# A minibinder along the helices of a flagellar rod protein

A tyrosine, offering both an aromatic face and a hydroxyl, sits midway along a largely hydrophobic helical surface of the target, a bacterial flagellar basal body rod protein N-terminal domain-containing protein. All structures and binding changes described here were computed, not measured.

Target sequence: MIDPAKTAISGLKAFGQKTAVVANNIANMNTDGFKKSRAVLEEGRPSGVKVTISQIDTPGSIVSAGDGSGETRETSNVALEEEVVNLITSHHGYSANLQTIKTWDEMTEMVIDLLA

Starting binder, 63 residues: SFEALSPESQREIEEVRREVEELNRRMGAFMEEVKEAAMPAVEREYGERGEDMLEPLRAIPPP

Backbone model:
């Protein structure tokens, strides 16, 4: 009775981590030198979801410092369009696991209602 | 009735419910972080195009 819920919780945790990584990338897109991270989700054995988080070291752009000094700065390597897609797909995965939990909760209440 | 369940079953059900509530709260916090910390920076860098890029995120319902 509990095993399907525990598996879905693993999925909630994994997609929650992916969402947090993407949100952090977006929050730092204008932070000079920032390197984005990616969460890769895989099926766990025997069940659940495994998360691996890696930093992507692709260089940002080298631009003028903008203060007349002749110095340069390196932008982040975050691409907003990419992050938005990842955030939307991560939310879809989270919602799918949450629906499993809601179904489990409904079935649990029905069982409870049958007990004296 | 919930009380008819074994104490072990009661604890397990309560643990799942509590954990899901916490996870949903954290997901909500992540979406709020995007709105509070990221949106001004995106608007500054992208202007009106930034609003178009973030609009799909505003349509995502809270968990």
């Amino acid at each position: 009775m509990i095993d399907p819920a525990k598996t879905a919780i693993s999925g909630l945790k994994a997609f929650g981590q992916k969402t947090a990584v993407v949100a952090n990338n977006i929050a730092n897109m204008n932070t000079d030198g920032f390197k984005k991270s990616r969460a890769v989700l895989e099926e766990g054995r025997p069940s659940g979801v495994k998360v691996t988080i890696s930093q992507i070291d692709t260089p940002g752009s080298i631009v003028s410092a903008g203060d007349g000094s002749g110095e340069t700065r390196e932008t982040s390597n975050v691409a907003l369009e990419e992050e938005v897609v990842n955030l939307i797909t991560s939310h879809h995965g989270y919602s799918a696991n949450l629906q499993t939990i809601k179904t489990w909760d409904e079935m649990t209440e029905m069982v409870i209602d049958l007990l004296a | 009735s919930f009380e008819a369940l074994s104490p072990e079953s009661q604890r397990e059900i309560e643990e799942v419910r509590r954990e899901v509530e916490e996870l949903n709260r954290r997901m909500g916090a992540f979406m709020e972080e995007v709105k509070e910390a990221a949106m001004p920076a995106v608007e500054r860098e992208y202007g009106e195009r930034g609003e178009d890029m973030l609009e799909p995120l505003r349509a995502i319902p809270p968990p």

The binder laid its long first helix past that tyrosine, target Y94, and returned with a short second helix near target L80 and E81. Its N-terminal loop met target I112 and L115, and its C-terminal loop met target H91. Each variant was made from the current lead, the best design up to that point.

## The terminal loops and the central aromatic patch

For S1M/R17Y, the predicted effect on binding was unfavorable. Binder S1 had hydrogen-bonded to the backbone of target I112, L115 and A116, whereas methionine found no steady partner. On the first helix, tyrosine replaced the arginine's salt bridges to target D105 and E109 with packing against W104 and D105 and a hydrogen bond to D105. Either loss could have been responsible.

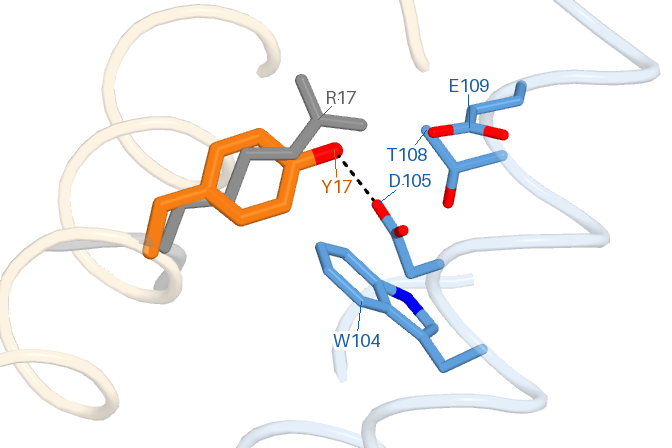
R17Y, with the old side chain gray, the new one orange, and target W104, D105, T108 and E109 blue. In every panel, a dashed line is a polar contact in that particular model; the text counts only contacts that most of the models share.

Against the current lead, P61H was predicted to leave binding about the same. The loop proline had rested against target H91 and hydrogen-bonded to it through the backbone. Histidine did neither, though new packing elsewhere on target V84 and L87 may have compensated. The starting design stayed.

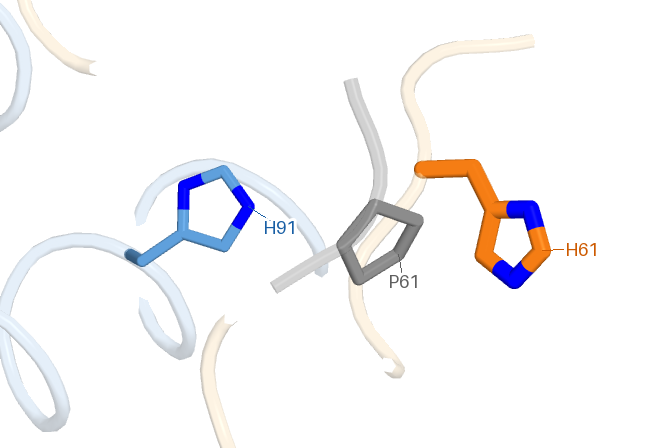
P61H beside target H91.

M27F/P56A strengthened modelled binding greatly and became the current lead. Midway along the first helix, methionine had touched target T19 and Y94; phenylalanine lay against G16, H91 and Y94. A glycine leaves room on a helix surface, and the ring plausibly filled it beside two aromatic neighbors. Binder position 56 only grazed target I88 either way, but removing a proline could have steadied the second helix, so neither mutation can take sole credit.

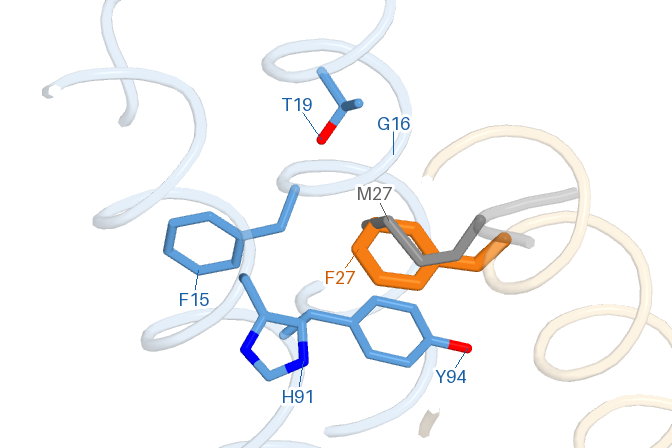
M27F among target F15, G16, T19, H91 and Y94.

## Along the first helix and its flanks

Predicted binding after R17Y/L23G was reduced. Tyrosine again contacted target D105 while giving up both salt bridges. Glycine kept the backbone hydrogen bond to target Y94 but lost the leucine's packing on L12 and K13, and it also tends to loosen helices. Both variants carrying R17Y fell behind, suggesting that this acidic patch prefers a positive charge, although that mutation was never isolated.

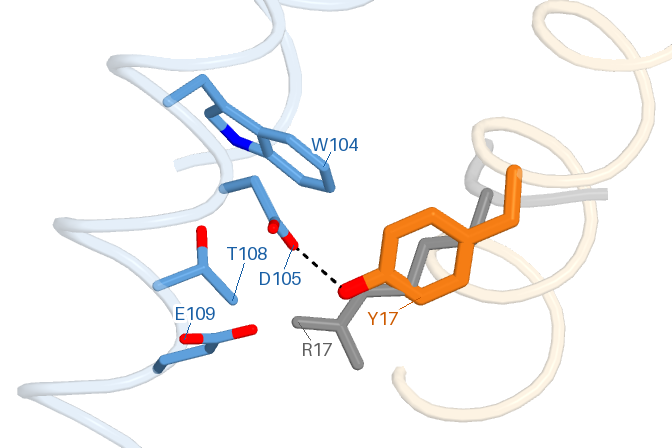
R17Y near target W104, D105, T108 and E109.

For K35Q, the computed verdict was unfavorable. This first-helix lysine had only brushed target L87, and glutamine made no lasting contact. So small a difference in contacts does not explain the result.

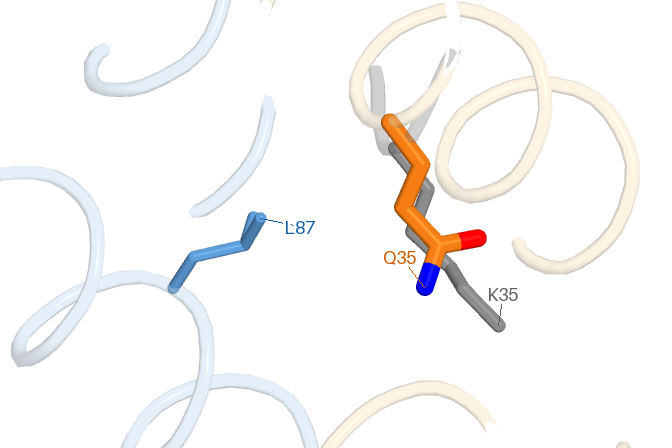
K35Q beside target L87.

Relative to the current lead, V16L/Y46V was predicted to give a poorer binder. Leucine kept the packing on target A5, I9 and W104 but lost I2. At the far end of the helix, valine lost the tyrosine's contact with target L80, presumably for lack of reach. A salt bridge gained between binder R49 and target E81 did not rescue the pair.

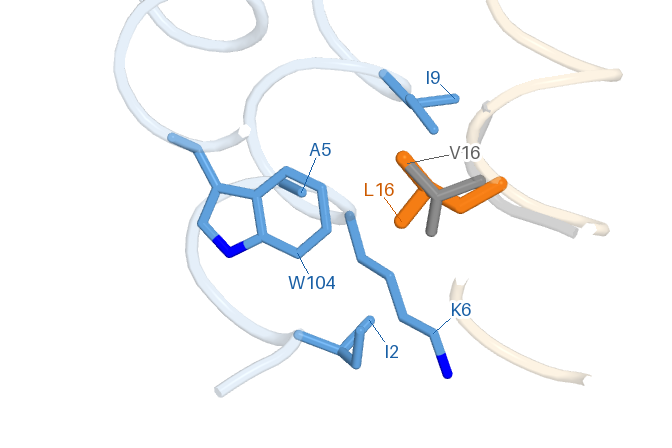
V16L among target I2, A5, K6, I9 and W104.

V16I/P61W weakened modelled binding. Isoleucine exchanged target I2 for K6 and retained the valine's other partners. Tryptophan gave up both of the proline's interactions with target H91 and scarcely reached L87, so its bulk may have been hard to accommodate in that loop.

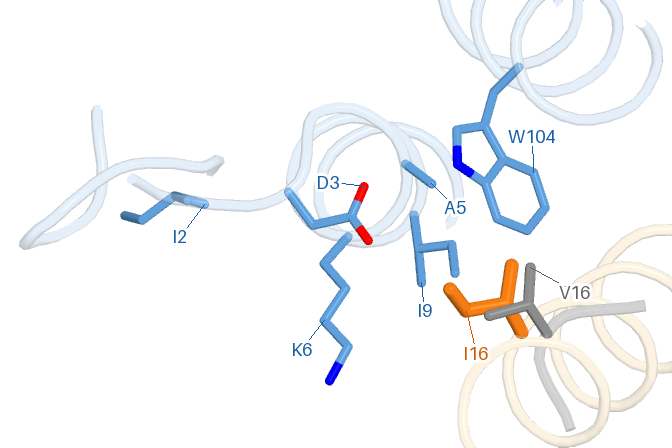
V16I among target I2, A5, K6, I9 and W104.

After L5F/E45F, predicted binding fell sharply. The loop leucine had spanned target I112 and L115, but phenylalanine held only L115. Nearby, binder S1 lost its backbone hydrogen bond to target I112 and binder A4 left target L115, as though the ring had displaced the loop. Late in the first helix, the other phenylalanine kept the glutamate's contact with target L80 but lost M29. Either site may have contributed.

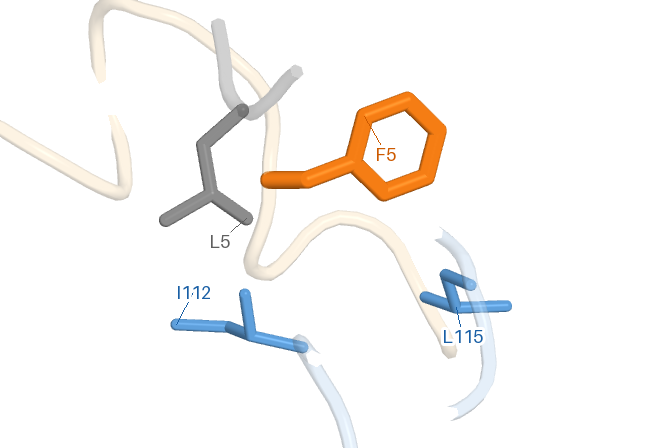
L5F beside target I112 and L115.

## Around the target's H91 and Y94

The prediction for F27Y/M53Q was unfavorable. Tyrosine kept the ring's packing and added a hydrogen bond to target H91, while binder L23 and N24 lost their backbone hydrogen bonds to target Y94. On the second helix, glutamine still touched target E81 and V84, though an amide is probably a poorer partner for valine than methionine is.

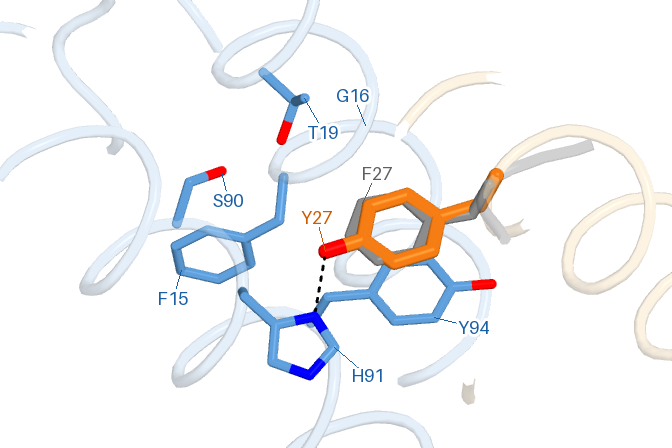
F27Y among target G16, T19, H91 and Y94.

Compared with the current lead, I13Y/M31H was expected to bind less well. Tyrosine retained target W104 and T108, reached I112 and hydrogen-bonded to D105 and E109. Histidine retained target L87 and H91 and bonded to the L87 backbone. However, binder V16 lost target A5 and I9, and binder I60 lost target L87. The new hydrogen bonds from the first helix perhaps could not repay the lost packing and the burial of polar groups.

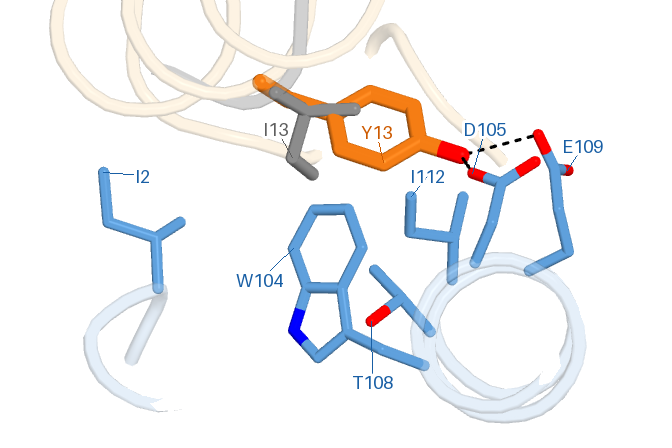
I13Y among target W104, D105, T108, E109 and I112.

K35M/I60K weakened computed binding severely. Methionine, like the lysine before it, only skimmed target L87. In the C-terminal loop, isoleucine had nestled against target L87, I88 and H91, and its charged replacement held none of them. Binder M53 also came away from target E81 and V84. Losing a hydrophobic anchor is the likelier cause, though I60K was not tested alone.

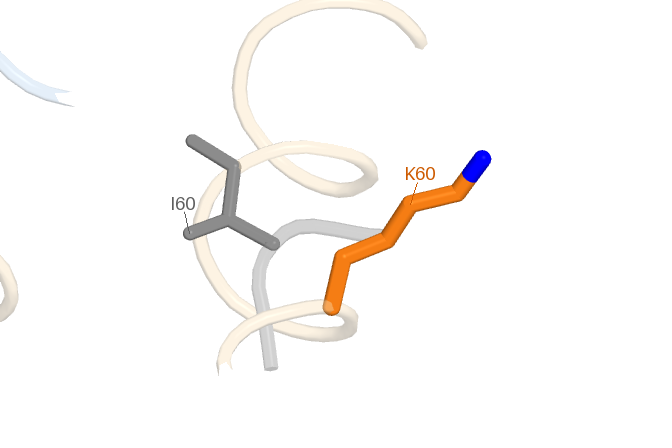
I60K, with the old binder laid onto the new pose and no target residue close enough to draw.

Predicted binding after N24T was improved, and this variant became the current lead. Threonine preserved both of the asparagine's hydrogen bonds to target Y94 and shifted its packing from target L98 onto Y94 itself. One turn away, binder V20 regained target L12. Threonine's hydroxyl and methyl plausibly suit a partner that is both polar and aromatic.

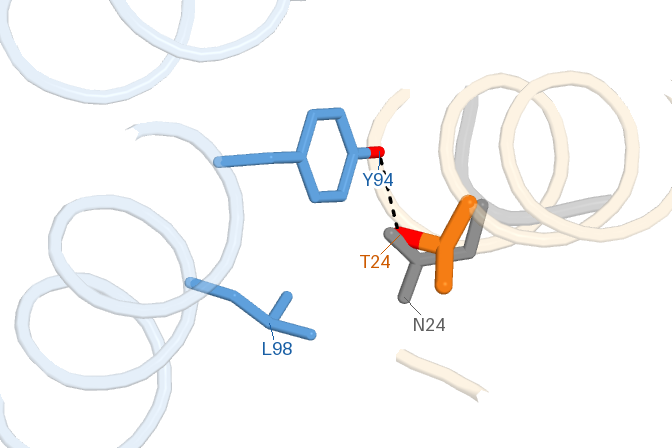
N24T beside target Y94 and L98.

## The helical hairpin near the target's L80 and V84

For L57V, the modelled outcome was unfavorable. Both side chains packed against target V84, so the contacts offer no explanation. Valine is shorter and less comfortable in a helix, and either property might have mattered on the second helix.

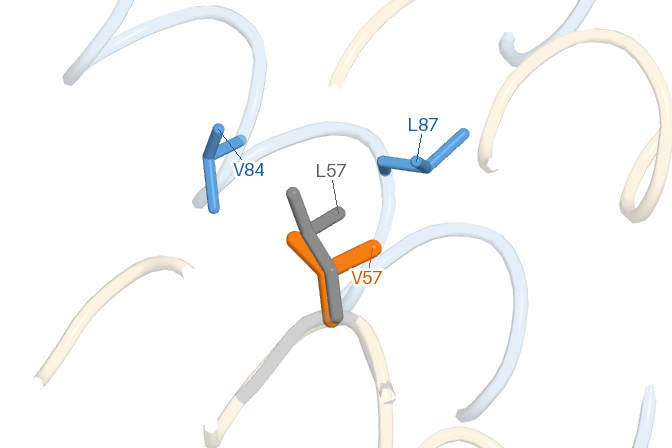
L57V beside target V84 and L87.

Against the current lead, E45M was predicted to make a poorer binder. In this lead the glutamate lay at the fringe of target M29 and L80. Methionine packed against M29, and binder Y46 gained target E81. These added contacts leave the decline unexplained; the position may simply suit a polar residue.

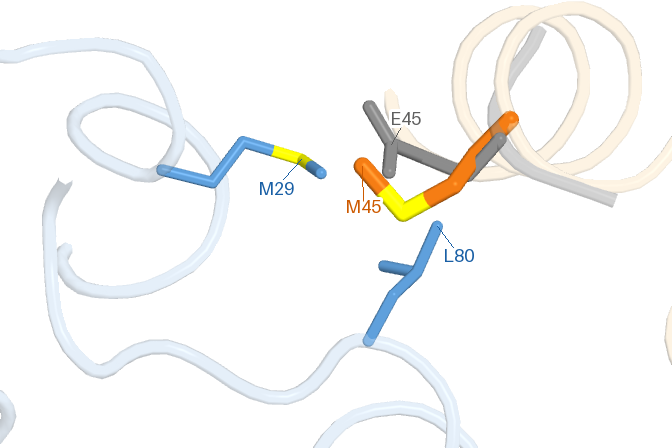
E45M beside target M29 and L80.

## The first helix against the target's N-terminal helix

E12S left modelled binding essentially as it was and was not carried forward. Serine touched target I2 just as glutamate had, suggesting that neither length nor charge mattered much this early in the helix.

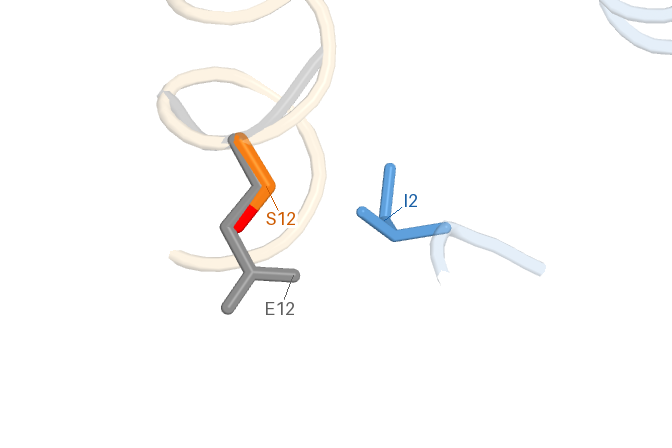
E12S beside target I2.

Predicted binding after F27Y alone was about unchanged, and phenylalanine stayed. Tyrosine kept target H91 and Y94, exchanged G16 for T19 and hydrogen-bonded to H91. In return, binder M31 lost its packing on target H91, binder P61 its hydrogen bond there, and binder P63 its contact with target Y94. This tolerance casts suspicion on M53Q in the earlier pair, although that variant lacked N24T.

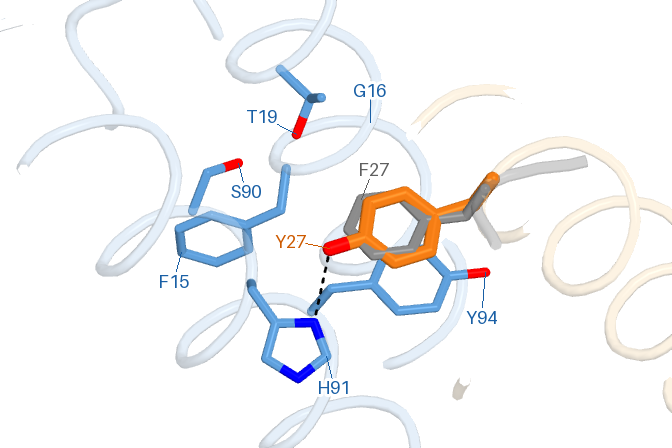
F27Y among target G16, T19, H91 and Y94.

For V16I alone, the computed verdict was neutral, and valine was retained. Isoleucine met the same target residues, I2, A5, I9 and W104, while binder E12 lost target I2. The extra carbon seemed tolerable, which points toward P61W as the earlier liability, again allowing for the different lead.

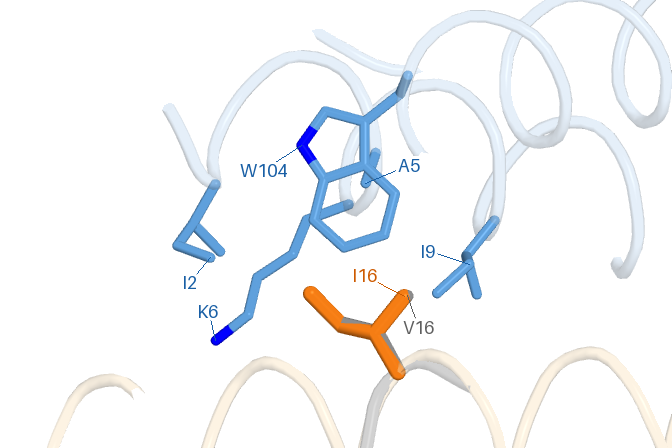
V16I among target I2, A5, K6, I9 and W104.

## The whole interface

The best design carried N24T/M27F/P56A. It was predicted to bind far better than the start, with a confidently modelled interface.

Final binder: SFEALSPESQREIEEVRREVEELTRRFGAFMEEVKEAAMPAVEREYGERGEDMLEALRAIPPP

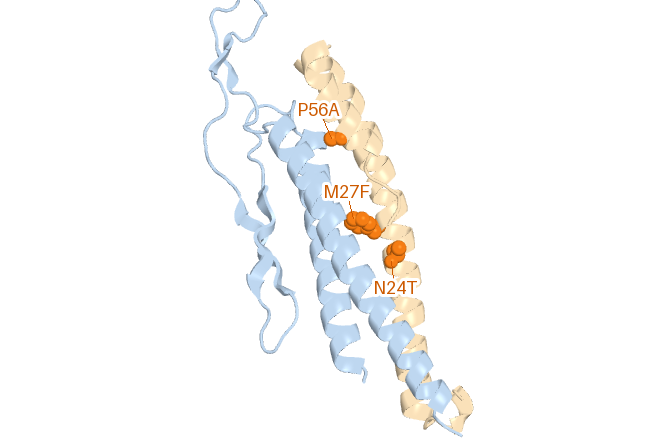
The final complex, with the target pale blue, the binder pale orange and the side chains that differ from the start as orange spheres.

At the center of this site, the predictions favored an aromatic ring at binder position 27 against target G16, H91 and Y94, introduced together with alanine at binder 56, and a threonine at binder 24 that both packed on and hydrogen-bonded to target Y94. On either side, binder I13, V16, V20, L23, F30, M31, Y46, M53 and L57 formed a long hydrophobic face. The favored designs also kept binder S1 and L5 at the target's C-terminus, binder R17 opposite target D105 and E109, and binder I60 against target L87, I88 and H91, although that evidence came from paired mutations.

Binder positions 12, 16, 27 and 61 tolerated serine, isoleucine, tyrosine and histidine, respectively. The predictions argued against shortening the hydrophobic side chains, trading aliphatic ones for polar or charged groups, and placing large aromatics at binder 5 or 61. They also favored keeping binder K35 and E45, despite how little either touched the target.